Changing a nanobody against a Streptomyces pentapeptide repeat protein

The target was a pentapeptide repeat-containing protein from an unclassified Streptomyces: MPGADLYRAHLEAAVLDEADLTGASLVKAELDGASLRGARLDGADFGSVEMYDVDAREASLDAVDLRGADLSDASVAQTFMQVVLDDRTVVDGLTGTVFGPAVVVDAEGRRELSGADLESWLNSKGAKVRVLSS

The starting nanobody, numbered sequentially along its chain: QVQLVESGGGSAQPGGSLRLSCAVSGSGFYILTMGWFRQAPGKQRELVARIFSSDGGTNYADSVKGRFTISRDNGWNTVYLQSNSLKPEDSAVYYCNVIVVDVDTDKIYKYWGQGTQVTVSS

In silico complex, binder last:
């Protein structure tokens, strides 16, 4: 399913484990409760996606656009999170471990955050993550 | 448009060294991450080393720590991999990888080089 057009798709509780969603458009998709374990999401556009309580452990998220996404209570593990975030991105309850860096775009402009800076930004917004250095 | 040009691959004896280079060209973006991955026949592509523009931090695969060093020029136009104490298991196609951010849209993109073969005799 590389490059799939899933704009506003209704995928609540879907099992998408190991799915190839590389480059997919998931803008405004509804993925609450979905399982994405081991899914490949590199380059996907997750703008304004609803991902409450999603299991994304071992998913690949390199170059994912997460502006406006709702990741409340989602789970990650050793996930590369080289993503774009903004003030609309909701990370309350996001748990697990990630690698940066990430880009935050907000009223303060565009900032590259890594390591402790990225960890502090995420956790100040309600996440419970560690940002791994290696 | 981002273009990557790799060089420096080739053959080496065990214990030898090679220096890989990747020139990054284009406009309208800035570099977030540069790195090197490798893929041996029948294996998955694996991380070798990454370097981050945000703080200069690095990340190495355990199999290459102490033997390989990633570096870059001051302008972030070229990333290097100094590969010392080479072993036959280091034989693979090595791929340059960059993560970039478009300065106008803030979209983030991942680009790969075409690969350069490294062969270490057994």
């Amino acid at each position: 399913m590389p490059g799939a057009d899933l704009y506003r798709a209704h995928l609540e509780a879907a099992v998408l484990d190991e799915a190839d969603l590389t480059g997919a458009s998931l803008v405004k998709a509804e993925l609450d409760g979905a399982s994405l374990r081991g899914a490949r999401l590199d380059g996907a556009d997750f703008g304004s996606v609803e991902m409450y309580d999603v299991d994304a452990r071992e998913a690949s998220l390199d170059a994912v656009d997460l502006r406006g996404a709702d990741l409340s209570d989602a789970s990650v593990a050793q996930t590369f999170m080289q993503v774009v975030l903004d003030d609309r991105t909701v990370v309350d309850g996001l748990t697990g471990t990630v690698f940066g860096p990430a880009v935050v775009v907000d009223a303060e402009g565009r900032r590259e955050l890594s390591g402790a800076d990225l960890e502090s930004w995420l956790n100040s917004k309600g996440a419970k993550v560690r940002v791994l250095s290696s | 448009q981002v273009q990557l040009v790799e060089s420096g691959g080739g053959s080496a004896q065990p214990g030898g060294s090679l220096r890989l280079s990747c020139a990054v060209s284009g406009s309208g973006f800035y570099i977030l991450t540069m790195g090197w991955f490798r893929q041996a026949p029948g294996k998955q592509r694996e991380l070798v080393a990454r370097i981050f523009s945000s703080d200069g931090g690095t990340n190495y695969a355990d199999s290459v720590k102490g033997r390989f060093t990633i570096s870059r020029d001051n302008g972030w136009n070229t990333v290097y991999l100094q590969s010392n104490s080479l072993k036959p298991e280091d034989s693979a196609v090595y791929y340059c990888n960059v993560i970039v951010v478009d300065v106008d849209t803030d979209k983030i993109y991942k680009y790969w080089g075409q690969g350069t073969q490294v062969t270490v005799s057994s």

All structures and outcomes here were computed, and none was tested at the bench.

We began with Y30F/T33I/S54T. The binder's Y30 lay against target R110 and E112 and hydrogen-bonded to R110, while T33 bonded to target Q82 and S54 to target S114. This was a far poorer predicted binder, with no reliable pose. Lost hydroxyls or crowding may have mattered, but the changes could not be separated.

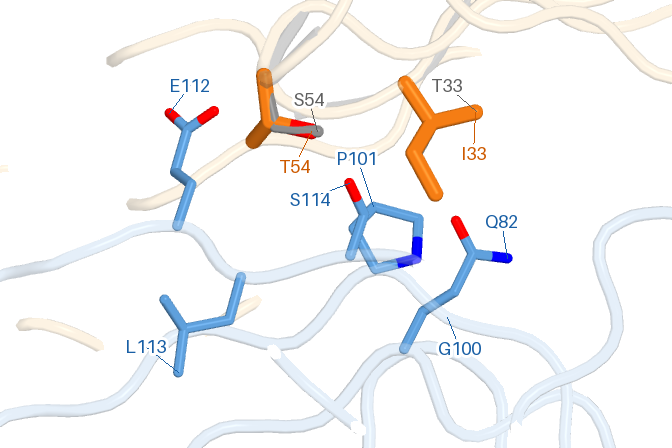
S54T and T33I overlaid on the starting pose near Q82, E112 and S114, with old side chains gray, new ones orange and target residues blue. Each close-up shows one of several predicted models, with close polar atoms joined by dashes; the description keeps to bonds found in a majority of the models.

Y30N/F52K/S54A revisited two of those positions and replaced F52, which rested on target P101 from CDR2. It too was a much poorer predicted binder and could not be placed confidently. Removing two aromatic rings and a hydroxyl together plausibly cost too much contact.

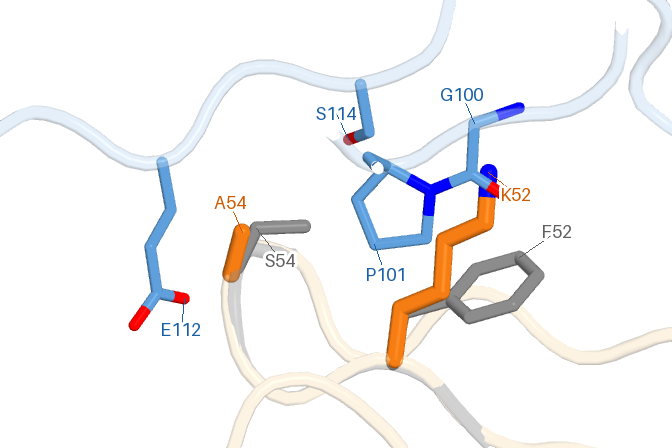
F52K and S54A overlaid near target P101, E112 and S114.

In CDR3 came V103I/D106E/Y109L. The binder's V103 made a backbone hydrogen bond to target R110, D106 formed a salt bridge with that arginine, and Y109 grazed target A63. The result was a far poorer predicted binder with an uncertain pose. Even keeping the charge at 106 was insufficient, perhaps because reach also mattered.

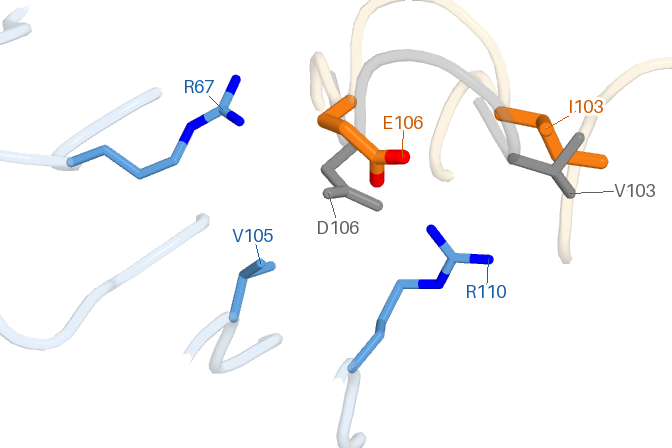
D106E and V103I overlaid near target R67, V105 and R110.

L32M/S54Y changed the CDR1 leucine nestled against target P101, V103 and E112, and the serine beside target E112 and S114. This made a much poorer predicted binder, lacking a credible pose. Either change could have disturbed the fit around E112.

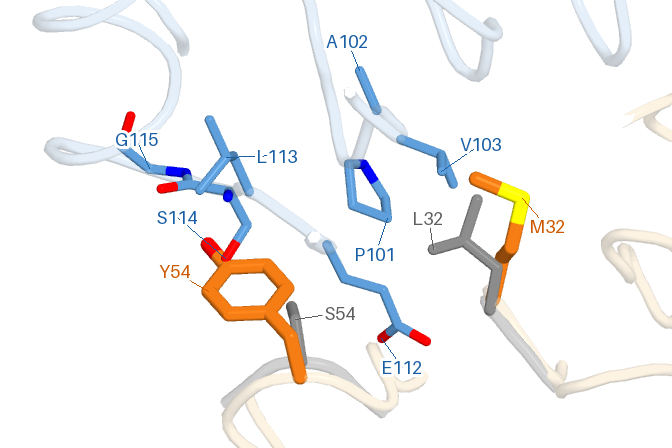
S54Y and L32M overlaid near target P101, V103, E112 and S114.

S54Y then replaced that serine alone. Again we had a far poorer predicted binder with no trustworthy placement. The tyrosine was therefore damaging by itself, probably because its ring was too bulky for the site.

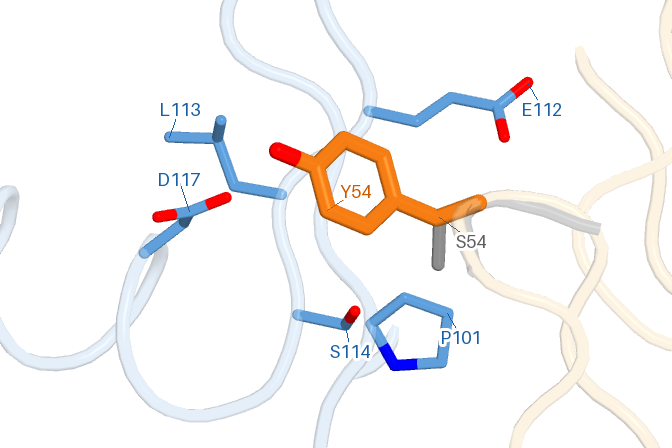
S54Y overlaid near target E112, L113 and S114.

Y109T shrank the CDR3 tyrosine that only brushed target A63. The mutant was a poorer predicted binder. Threonine still brushed A63, but the binder's R50 traded its hydrogen bonds to target Q82 and the G100 backbone for a salt bridge with target D62. The tyrosine may have supported the interface indirectly.

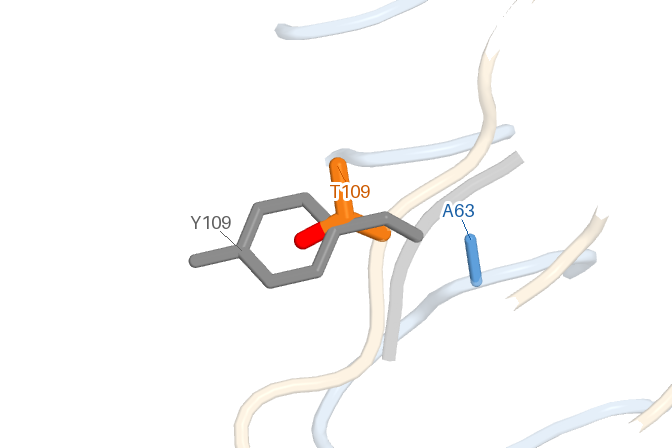
Y109T beside target A63.

L32D/T58Y altered the leucine on target P101 and V103, plus a CDR2 threonine just reaching target S133. A much poorer predicted binder resulted, with no dependable pose. Aspartate seemed ill suited to a greasy patch bordered by the acidic E112, though it was not tested alone.

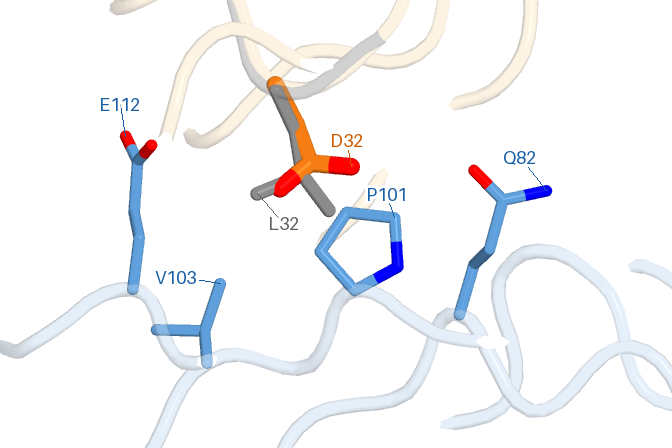
L32D overlaid near target P101, V103 and E112.

Next, S54D/Y109F changed the serine bonded to target S114 and the tyrosine near target A63. This was a far poorer predicted binder, and its position was unresolved. Repulsion between the new aspartate and target E112 was one possible cause.

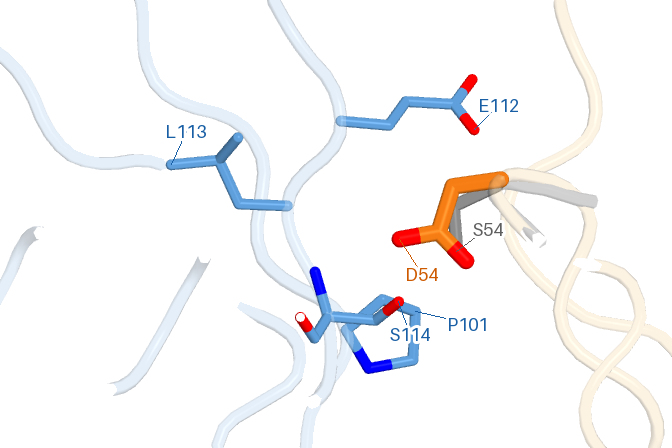
S54D overlaid near target E112 and S114.

I99Y/T105W/D106Y put three aromatics into CDR3. The binder's I99 had skimmed target Q82, T105 had a backbone hydrogen bond to target R67, and D106 paired with target R110. The mutant was a much poorer predicted binder without a convincing pose. Added bulk and removal of the acid were both plausible causes.

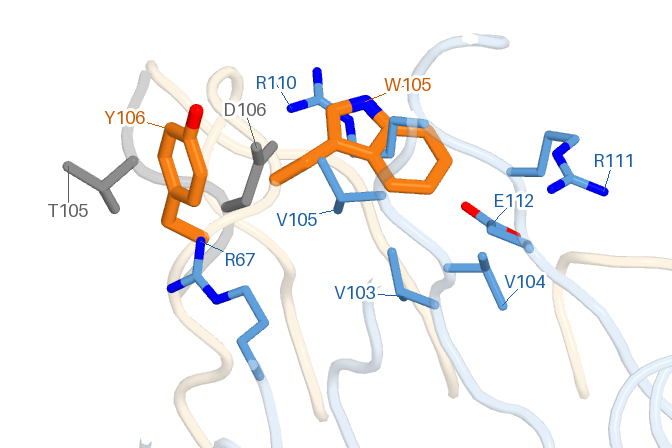
T105W and D106Y overlaid near target R67, V105 and R110.

In T33Y/R50N/I99V, all three original residues reached target Q82, and R50 also lay on target F80 and bonded to the G100 backbone. It proved a far poorer predicted binder, with no settled pose. Asparagine was probably too short to replace arginine, and tyrosine may have crowded Q82.

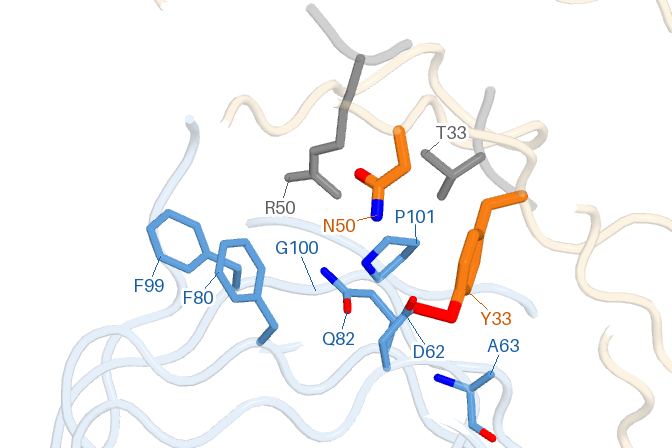
T33Y and R50N near target F80, Q82 and G100.

Y30V, by itself, replaced the CDR1 tyrosine lying against target R110 and E112. This was a much poorer predicted binder, again without a reliable placement. A short, branched side chain presumably could not cover the arginine as a flat ring had.

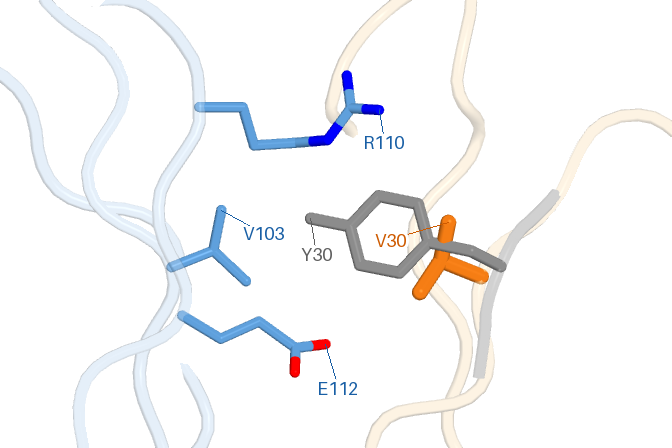
Y30V near target V103, R110 and E112.

F52V replaced the CDR2 ring resting on target P101. It was a better predicted binder and became the running best. Valine kept the proline contact, and the binder's I99 settled against target D62. S54 switched its hydrogen bond from target S114 to E112, while S53 and Y30 let go of E112. A smaller nonpolar group may have let the loops seat more comfortably.

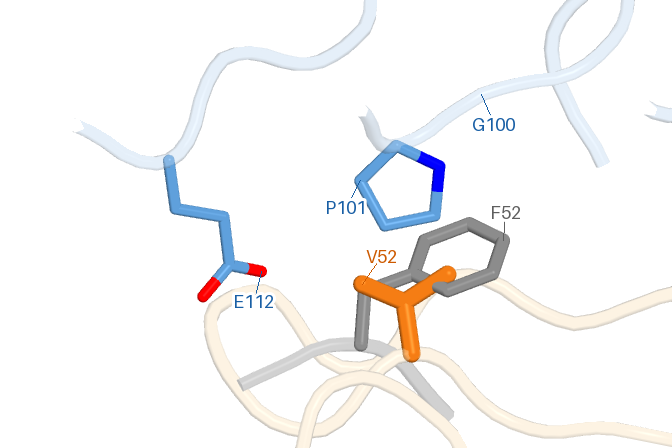
F52V near target G100, P101 and E112.

On that background came Y30F/I108P. Y30 now leaned on target R110 without a hydrogen bond, and I108 in CDR3 lay on target A63, V83 and V84. The pair gave a better predicted binder, the new running best. F30 touched target V103 as well as R110, P108 lay along target A63, V64, D65 and V84, and the binder's K107 gained a salt bridge with target D45. The hydroxyl at 30 appeared dispensable, and proline may have stiffened the loop, though neither change was isolated.

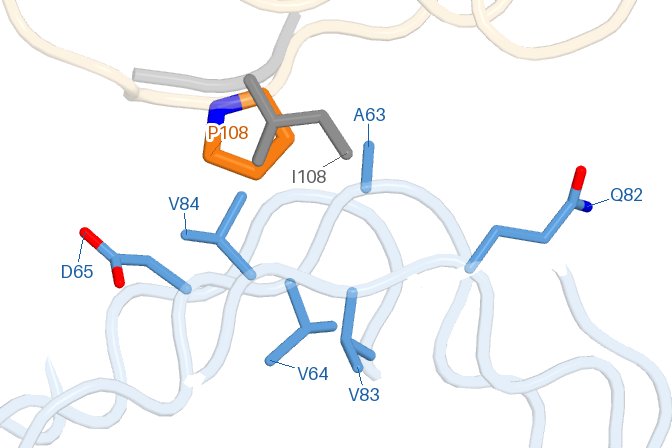
I108P near target A63, V64, D65 and V84.

V103Q/D106V/P108Y changed that proline and both CDR3 residues holding target R110. This was a far poorer predicted binder, for which no clear pose emerged. Valine could not form the salt bridge, and tyrosine may not have fitted the proline's place.

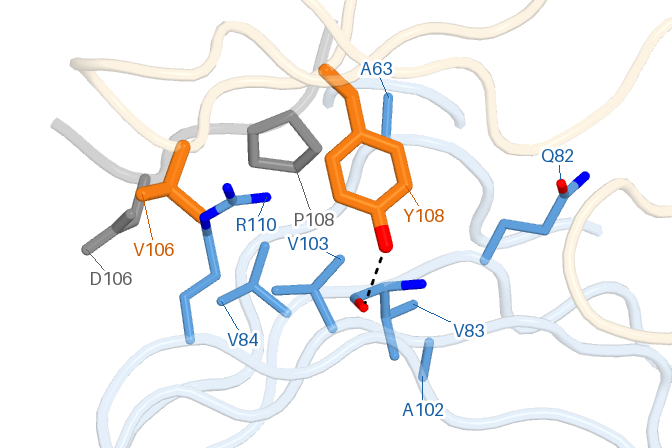
P108Y and D106V near target A63, V84 and R110.

V101L/T105I/Y109F also lay within CDR3. V101 lightly touched target V84 and V103, T105 bonded through its backbone to target R67, and Y109 grazed target A63. The outcome was a poorer predicted binder. L101 pressed on target V103, but the backbone bonds to target R67 and R110 disappeared, as did the contacts of F30 with target V103 and L32 with target P101. Added bulk may have nudged the loops out of place.

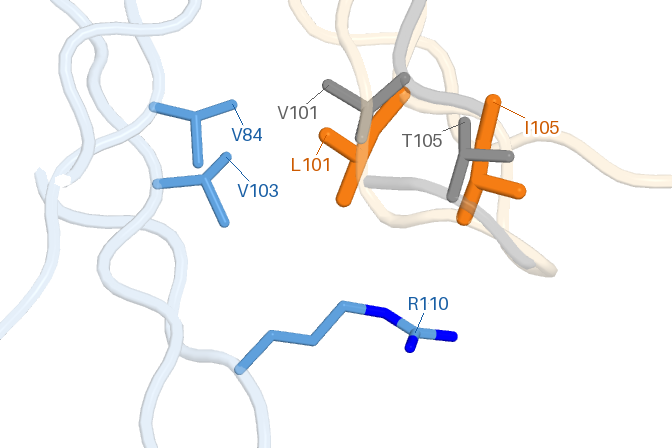
V101L and T105I near target V84, V103 and R110.

In N59L/K107R/K110L, the original CDR2 asparagine rested on target F99. The binder's K107 formed salt bridges with target D45 and D65, close to the like-charged R67, and its K110 paired with target D42 and D62. This was a better predicted binder and took over as the running best. L59 touched both target F80 and F99, while R50 left F80. R107 stayed near R67, L110 made little contact, and the salt bridges at both positions vanished. Leucine against two aromatic rings might have outweighed those losses, but the contacts did not establish that.

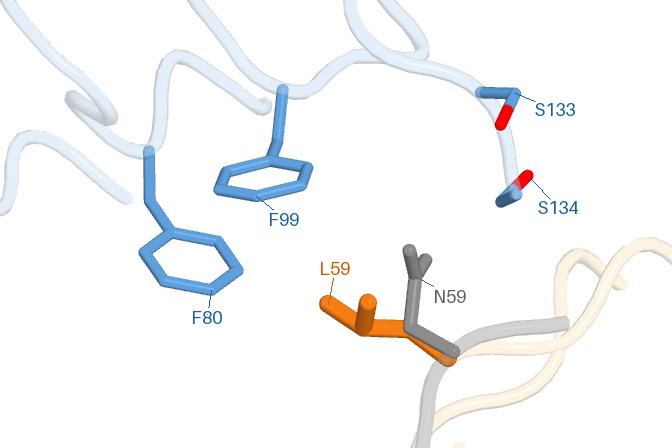
N59L near target F80 and F99.

T33S trimmed the CDR1 threonine that bonded to target Q82 and now also nestled against Q82 and P101. It was a comparable predicted binder, so the running best stayed. Serine kept the hydrogen bond but lost the packing, suggesting that the hydroxyl mattered more than the methyl.

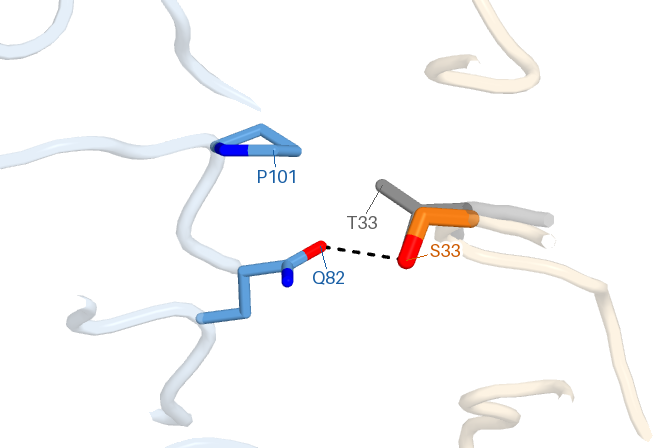
T33S near target Q82 and P101.

The best design overall carried Y30F/F52V/N59L/K107R/I108P/K110L and was a far better predicted binder than the start, with a confidently modelled interface: QVQLVESGGGSAQPGGSLRLSCAVSGSGFFILTMGWFRQAPGKQRELVARIVSSDGGTLYADSVKGRFTISRDNGWNTVYLQSNSLKPEDSAVYYCNVIVVDVDTDRPYLYWGQGTQVTVSS

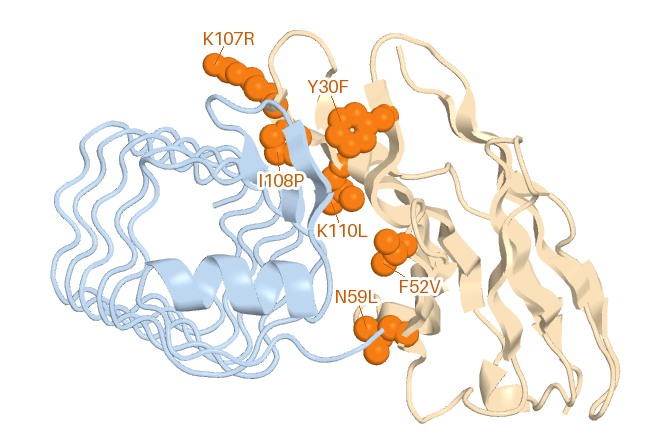
The final complex, with the target pale blue, the binder pale orange and side chains differing from the start as orange spheres.

The predictions favored nonpolar cover for the target's exposed hydrophobic residues: an aromatic ring at binder position 30 against target V103 and R110, and leucine at 32 with a compact valine at 52 against target P101. Leucine at 59 on target F80 and F99, and proline at 108 along target A63 to D65, also featured, although each arrived with other changes.

The favored designs kept a small hydroxyl-bearing residue at 33 and arginine at 50 for target Q82, serine at 54 for target E112, and aspartate at 106 for target R110. They also kept CDR3's backbone bonds to target R67 and R110, whereas the lysine salt bridges were expendable in combination. The clearest things to avoid were valine at 30, tyrosine at 54 and threonine at 109. With less certainty, the predictions also disfavored acids near target E112 and extra bulk in CDR3.